The target is a chromosomal replication initiator DnaA C-terminal domain-containing protein.

Target sequence: MNAIATPQASAAVLMAELPILEREVALMERAIALHDRREDLKRQMEARGMAPLSSAATKIELLEVVAARHGLTAGDLIGRGREPSVVRARQEAMHVLYERRYADGTRRWTTTQIGQFLGGRDHSTVVMGIRRHLGRAA

Starting binder sequence: SMTEKEIYLKILDLFQQVLNTMAQILDNMRIGRKLRSAYINDGGSKEKVDKVQDKIDRLTDKKNRLMAELQETEAMLQ

A model of the two together, with the target as the first chain:
């Protein structure tokens, strides 16, 4: 039964793996530092009266309105369905969400926030979806 | 020209995009360790190892582009 490697074999395996593990740790440390910088920026914005309003309920309410106009559910728009009618409604929802603004004209949600809300989609999908919606509305 | 608030909101958006990309890199590095071990020890596929490494490389390129845009946007605040 080979449950335990010899000390020499274990050391050789560890030495070969060490540079890979070091890169992973470094990336995790950078991600933690970046997360902390983001949270600090949020606090700075709050202190200056710039923080976006809490908006989870408002996003879902808007999504439900758009979905209902297309005979769909919010779940259909969050999901991965690619039927043309679903895709058109999802793209309209991206546009509707992106057009929401605070009183000072600043956008309520970023394309990243919209993408995360709509099933973890990348911001570029949201940008292209808005463009396609606007092209159909023209 | 962007207002100061618009610059801050763009910076927040870029932070989120970089963090999402870093999470994807880390997840694929974990998958890559499993696939590499299988290839070395258990007759696994070298093609699968190569594919996950290609994905890590593409995600790393995306992360670096986003980091550059983040640094440029931060510089707009001085």
């Amino acid at each position: 039964m080979n449950a335990i490697a010899t000390p020499q074999a274990s050391a050789a395996v560890l030495m070969a793996e060490l540079p890979i593990l070091e890169r992973e740790v470094a990336l995790m440390e950078r991600a933690i530092a970046l997360h902390d910088r983001r949270e600090d920026l949020k606090r700075q914005m709050e202190a200056r009266g710039m923080a976006p309003l809490s908006s989870a309920a408002t996003k879902i309410e808007l999504l439900e309105v758009v979905a209902a106009r297309h005979g769909l559910t919010a779940g259909d728009l969050i999901g991965r369905g690619r039927e043309p009618s679903v895709v058109r409604a999802r793209q309209e929802a991206m546009h509707v969400l992106y057009e929401r603004r605070y009183a000072d004209g600043t956008r309520r949600w970023t394309t990243t926030q919209i993408g995360q809300f709509l099933g973890g989609r990348d911001h570029s999908t949201v940008v292209m979806g808005i463009r396609r919606h606007l092209g159909r509305a023209a | 020209s962007m207002t100061e608030k618009e610059i801050y909101l763009k910076i927040l958006d870029l932070f989120q995009q970089v963090l999402n990309t870093m999470a994807q890199i880390l997840d694929n590095m974990r998958i890559g360790r499993k696939l590499r071990s299988a290839y070395i020890n258990d007759g696994g596929s070298k093609e699968k190892v190569d594919k996950v490494q290609d994905k890590i490389d593409r995600l790393t390129d995306k992360k670096n582009r986003l980091m550059a845009e983040l640094q440029e946007t931060e510089a707009m605040l001085q």

Every structure and binding outcome described here is a computed prediction, with no affinity measurement behind it.

The first variant carried L19V in the binder's first helix, where L19 rested against the target's A31, L34 and H35. By the model, it was less likely to bind than the starting design, which remained the baseline. No reliable bound structure emerged. Valine is a carbon shorter than leucine and less at home in a helix, so it may have failed to fill this patch.

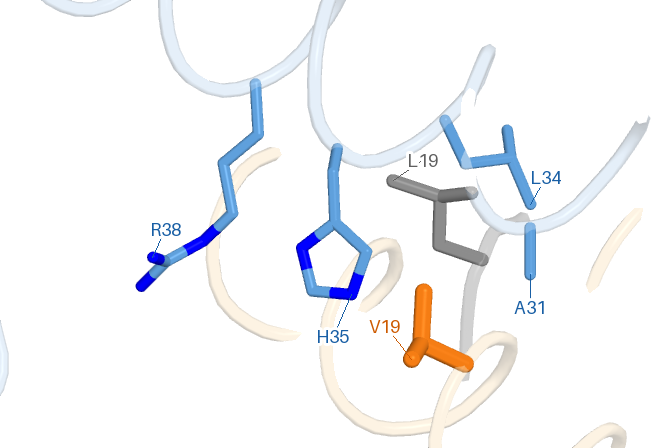
L19V beside the target's A31, L34, H35 and R38, with the old side chain in gray, the new one in orange and target residues in blue. Each close-up shows one of several predicted models, with close polar atoms joined by dashes; the text follows the consensus of the predictions, so the two can differ.

Near the start of the same helix, E4Y replaced a glutamate that formed a salt bridge with the target's R48. The mutation was predicted to be damaging and was set aside. The model could not place this binder with confidence. Tyrosine has no negative charge to offer an arginine, which suggests that the charge pair helped hold this end down.

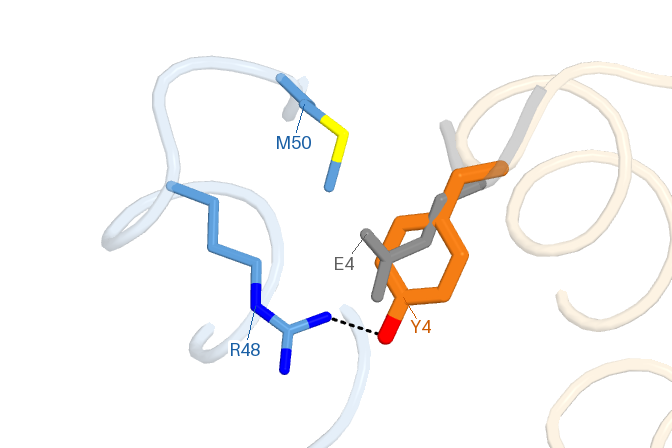
E4Y with the target's R48 and M50.

D13I and E74W came together. The binder's D13 had no consistent contact with the target, while E74, in the second helix, made a salt bridge to the target's R37. This variant came out far behind in the prediction, and both mutations were dropped. Its position on the target was uncertain. Losing the bridge is a plausible cause, but the pair also traded two charges for two hydrophobic side chains, and their effects cannot be separated.

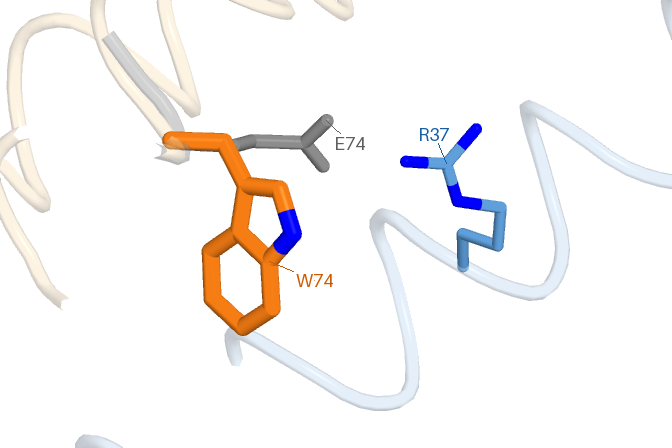
E74W near the target's R37, with the variant overlaid on the earlier design's pose.

V18I added one carbon to a first-helix residue that lay against the target's L34. The model judged the result more likely to bind, and it became the baseline. I18 still touched L34, and the binder's K63 now packed against the target's L27. The longer side chain probably fitted more snugly beside the leucine, though the gain could also reflect a small adjustment elsewhere.

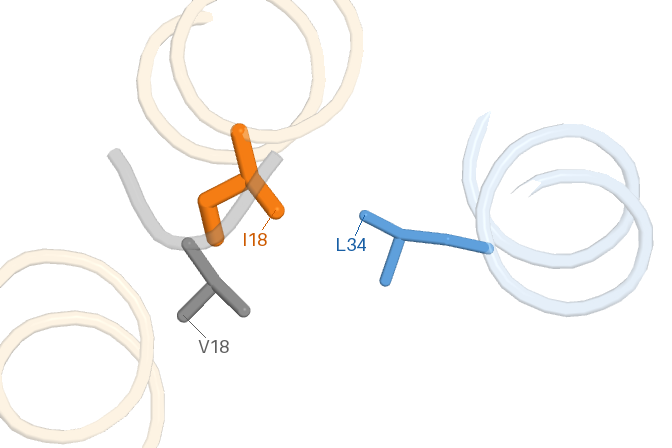
V18I next to the target's L34.

L12E put a charge in the first helix where leucine had touched the target's L41, K42, M45 and P52. It was predicted to be tolerated, with no real gain, so the baseline stood. E12 kept L41 and M45 and formed a salt bridge with the target's R38. Elsewhere, the binder's K5 and Y8 picked up contacts, while its R36 lost a bridge to the target's E17. Glutamate can lay its carbons against hydrophobic neighbors while its tip meets an arginine, which may have offset the lost packing.

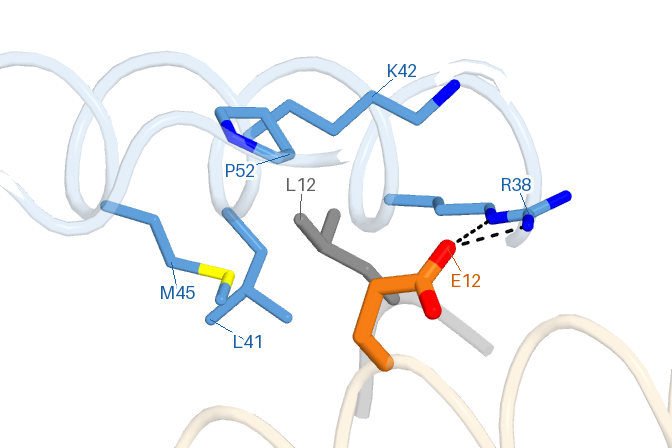
L12E among the target's R38, L41, K42, M45 and P52.

The next variant combined M22L and R36Y, both in the first helix. M22 sat against the target's L27, R30 and A31, and R36 paired with the target's E17 and touched I20. The combination came out behind in the prediction and was not kept. The binder shifted, L22 lost L27, and Y36 touched the target's A12 in place of its former partners. The binder's I25 and K63 also came away from L27. Loosened packing around that leucine may have been the cost, although either mutation could have caused the shift.

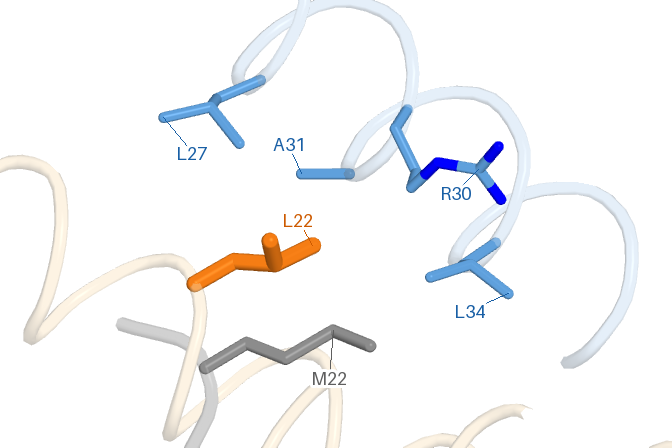
M22L with the target's L27, R30, A31 and L34.

E74D shortened the second-helix side chain that bridged to the target's R37, while preserving its charge. The model rated this variant less likely to bind, leaving the baseline unchanged. D74 made no lasting contact with the target. The charge apparently needed glutamate's extra carbon to reach the arginine. Loss of this bridge may also have contributed to the earlier result with E74W.

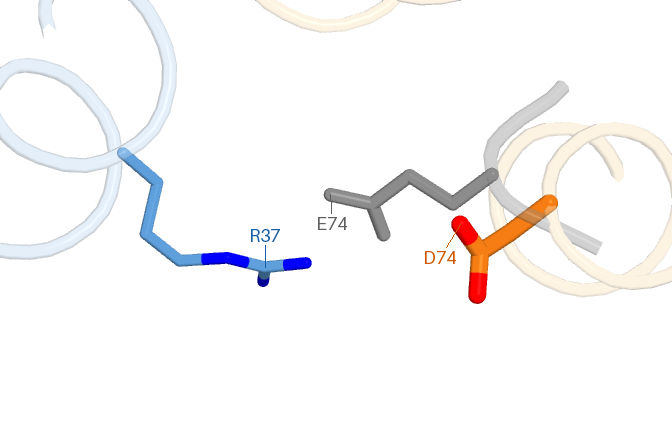
E74D and the target's R37.

L9N and F15E made two first-helix positions polar. L9 had touched the target's M45 and P52, and F15 had covered L34, R37, R38 and L41. The pair came out about level in the prediction and was not carried forward. N9 lay against the target's L53 and hydrogen bonded to its backbone. E15 kept L34 and R38 and formed a salt bridge with R37, while the binder's L12 and Q16 made additional contacts with R38. New polar interactions may have balanced the lost hydrophobic surface, though one mutation could have masked the other.

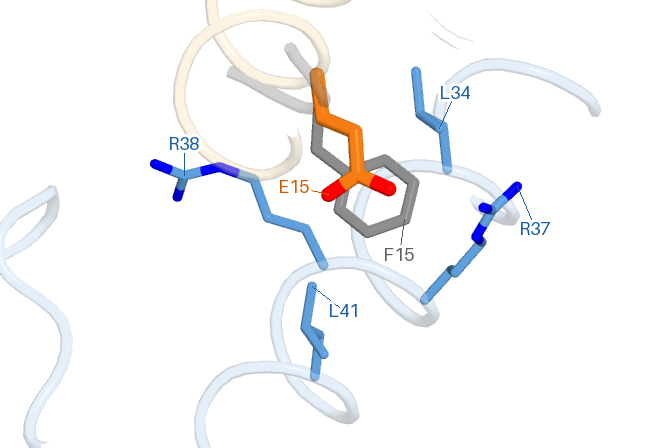
F15E among the target's L34, R37, R38 and L41.

In the second helix, L70F was paired with E74V. L70 only grazed the target's L34 and R37, and E74 supplied the bridge to R37. Together they were predicted to be severely damaging, and neither was retained. The model found no convincing way to seat the binder. Valine cannot make the bridge, in keeping with the other results at position 74, but crowding by the new phenylalanine may have contributed too.

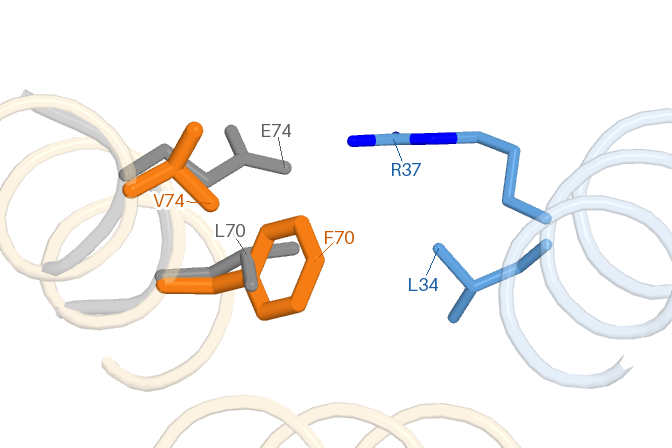
L70F and E74V near the target's L34 and R37, with the variant overlaid on the earlier design's pose.

L9Y placed an aromatic ring where the binder's leucine met the target's M45 and P52. By the model, binding was about as likely as before, and the baseline stayed. Y9 kept only M45 and the binder shifted, bringing its Y8, L12 and R33 against the target's R48, R38 and I20, respectively, while its R36 parted from E17. Position 9 lies beside a target loop that seems to accommodate quite different side chains.

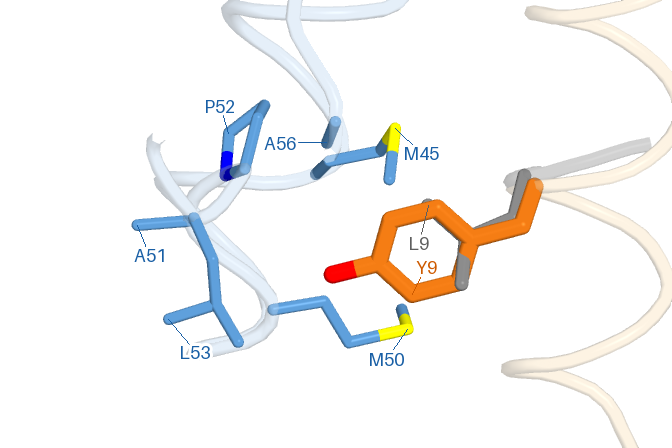
L9Y near the target's M45 and residues M50 to L53, with the old binder overlaid on the new pose.

F15P put proline in the first helix, replacing the ring that covered the target's L34, R37, R38 and L41. The variant fell far behind in the prediction and was discarded. No trustworthy complex was obtained. Proline lacks the backbone NH that a helix uses for hydrogen bonding, so it probably distorted the main binding helix. That would explain why glutamate had been accommodated here when proline was not.

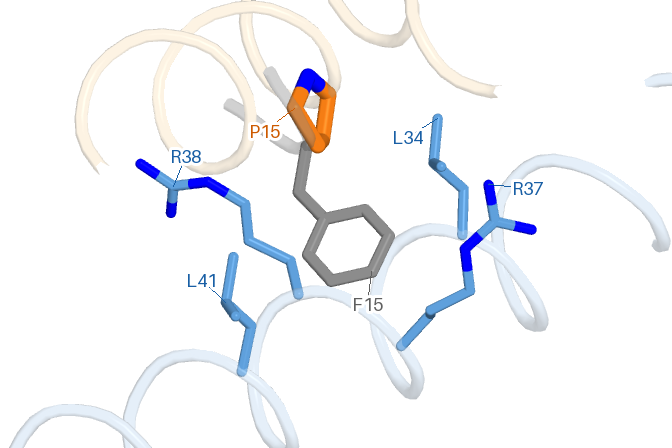
F15P with the target's L34, R37, R38 and L41.

F15Q replaced the same ring and came with A23S, at a first-helix alanine that had no regular target contact. This pair was predicted to be advantageous, and both mutations joined V18I in the baseline. Q15 touched just L34 and R38, and S23 stayed clear of the target. The binder's L12 gained a backbone hydrogen bond with R38, Q16 packed against that arginine, and R36 lost its bridge to the target's E17. The same R38 contacts had appeared in the variant containing F15E, so a slimmer residue may let the helix settle closer. Still, a contribution from A23S cannot be excluded.

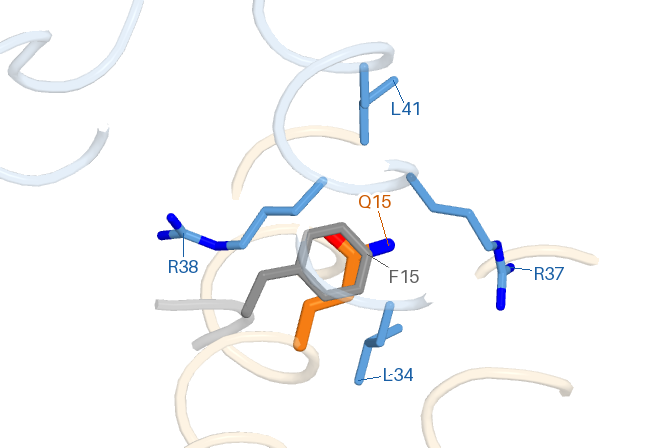
F15Q among the target's L34, R37, R38 and L41.

Q16V and K63L changed one residue in each helix. Q16 packed against and hydrogen bonded to the target's R38, while K63 touched the target's L27 and sat near the like-charged R30. The variant was less likely to bind by the model, so the baseline held. V16 kept the packing without the hydrogen bond, and L63 only brushed L27 and R30. The binder's L19 also lost the target's H35, though R36 recovered its bridge. Any relief from charge repulsion seems to have been outweighed by these losses, which cannot be assigned to one mutation.

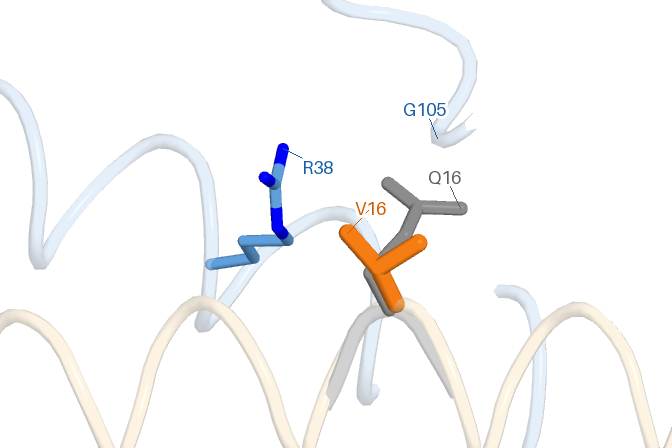
Q16V near the target's R38 and G105, with the old binder overlaid on the new pose.

I18L moved the branch point of the binder side chain resting on the target's L34. The swap was predicted to be tolerated but offered no advantage, so isoleucine stayed. L18 kept the contact, and the binder's M22 now touched L34 as well. With isoleucine and leucine comparable and valine behind isoleucine, size appeared to matter more here than branching.

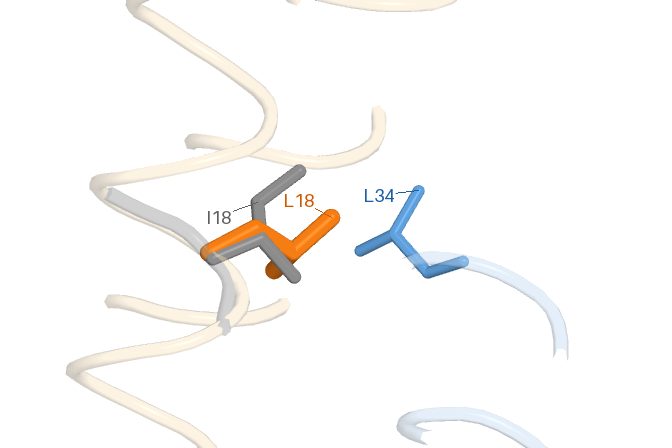
I18L beside the target's L34, with the old binder overlaid on the new pose.

Q15W introduced a large ring system where the binder's glutamine touched the target's L34 and R38. The model found this variant much less likely to bind, and glutamine was retained. W15 reached L34, R37, R38 and L41, just as the original phenylalanine had, so the contacts alone do not explain the drop. Tryptophan may simply have been too bulky to sit comfortably between the two proteins.

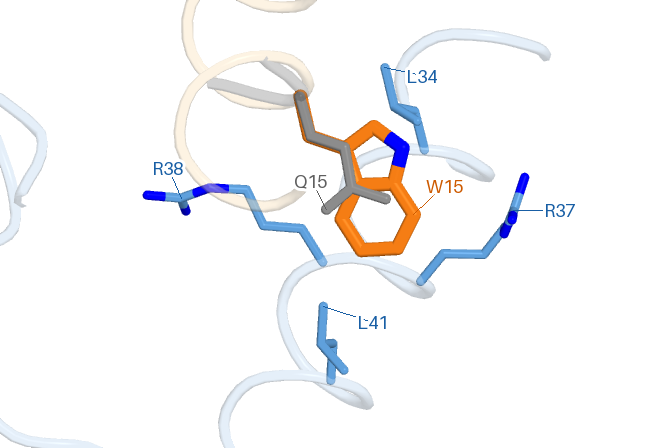
Q15W with the target's L34, R37, R38 and L41, with the old binder overlaid on the new pose.

I40H altered the far end of the first helix, where isoleucine touched the target's V13. It came out ahead in the prediction and was carried forward. H40 still lay against V13, and the binder's R36 regained its salt bridge to the target's E17. Histidine may suit this edge of the interface by offering a flat face for packing along with polar atoms for water. The bridge is an uncertain explanation, since it had come and gone without tracking the outcomes.

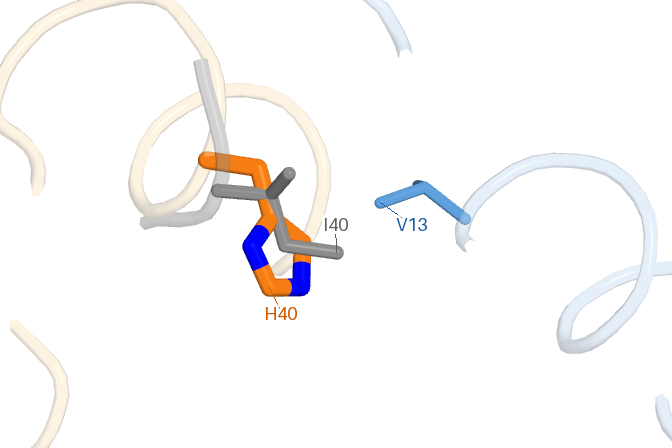
I40H next to the target's V13.

That variant, combining F15Q, V18I, A23S and I40H, was the best overall. It was much more likely to bind than the starting design by the model, and its interface was predicted with confidence.

Final binder sequence: SMTEKEIYLKILDLQQQILNTMSQILDNMRIGRKLRSAYHNDGGSKEKVDKVQDKIDRLTDKKNRLMAELQETEAMLQ

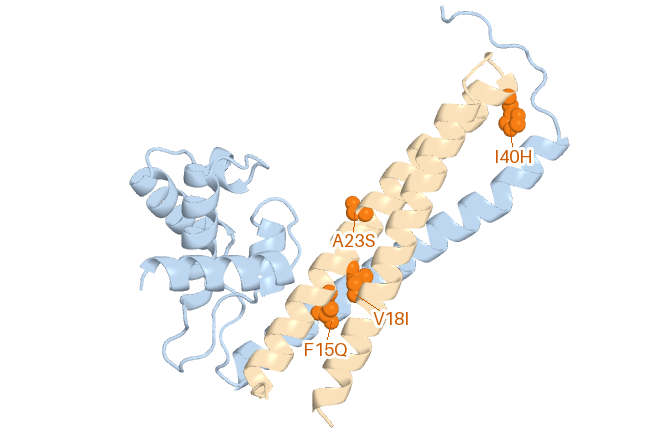
The final complex, with the target in pale blue, the binder in pale orange and the side chains that differ from the start as orange spheres.

Against this target, the predictions favor a long, unbroken helix that lays hydrophobic side chains along the target's L27, A31, L34, L41 and M45. In the model, binder positions 8, 11, 12, 18, 19, 22, 25 and 26 supply much of that packing, although several were never varied. Position 18 does best with isoleucine or leucine, and position 19 prefers leucine to valine. Positions 9 and 12 are more forgiving, accepting tyrosine and glutamate, respectively.

Around this strip, the predictions favor polar partners for the target's arginines: glutamate at binder position 4 for R48 and a full-length glutamate at 74 for R37. Glutamines at 15 and 16 appear to suit R38, though that evidence comes largely from paired mutations. At the other end, histidine is preferred to isoleucine at 40, and the binder's R33 and R36 face the target's E24 and E17. The changes to avoid, by these predictions, are proline or tryptophan at 15, shortening the leucine at 19, and any substitution that gives up the salt bridge at 4 or 74.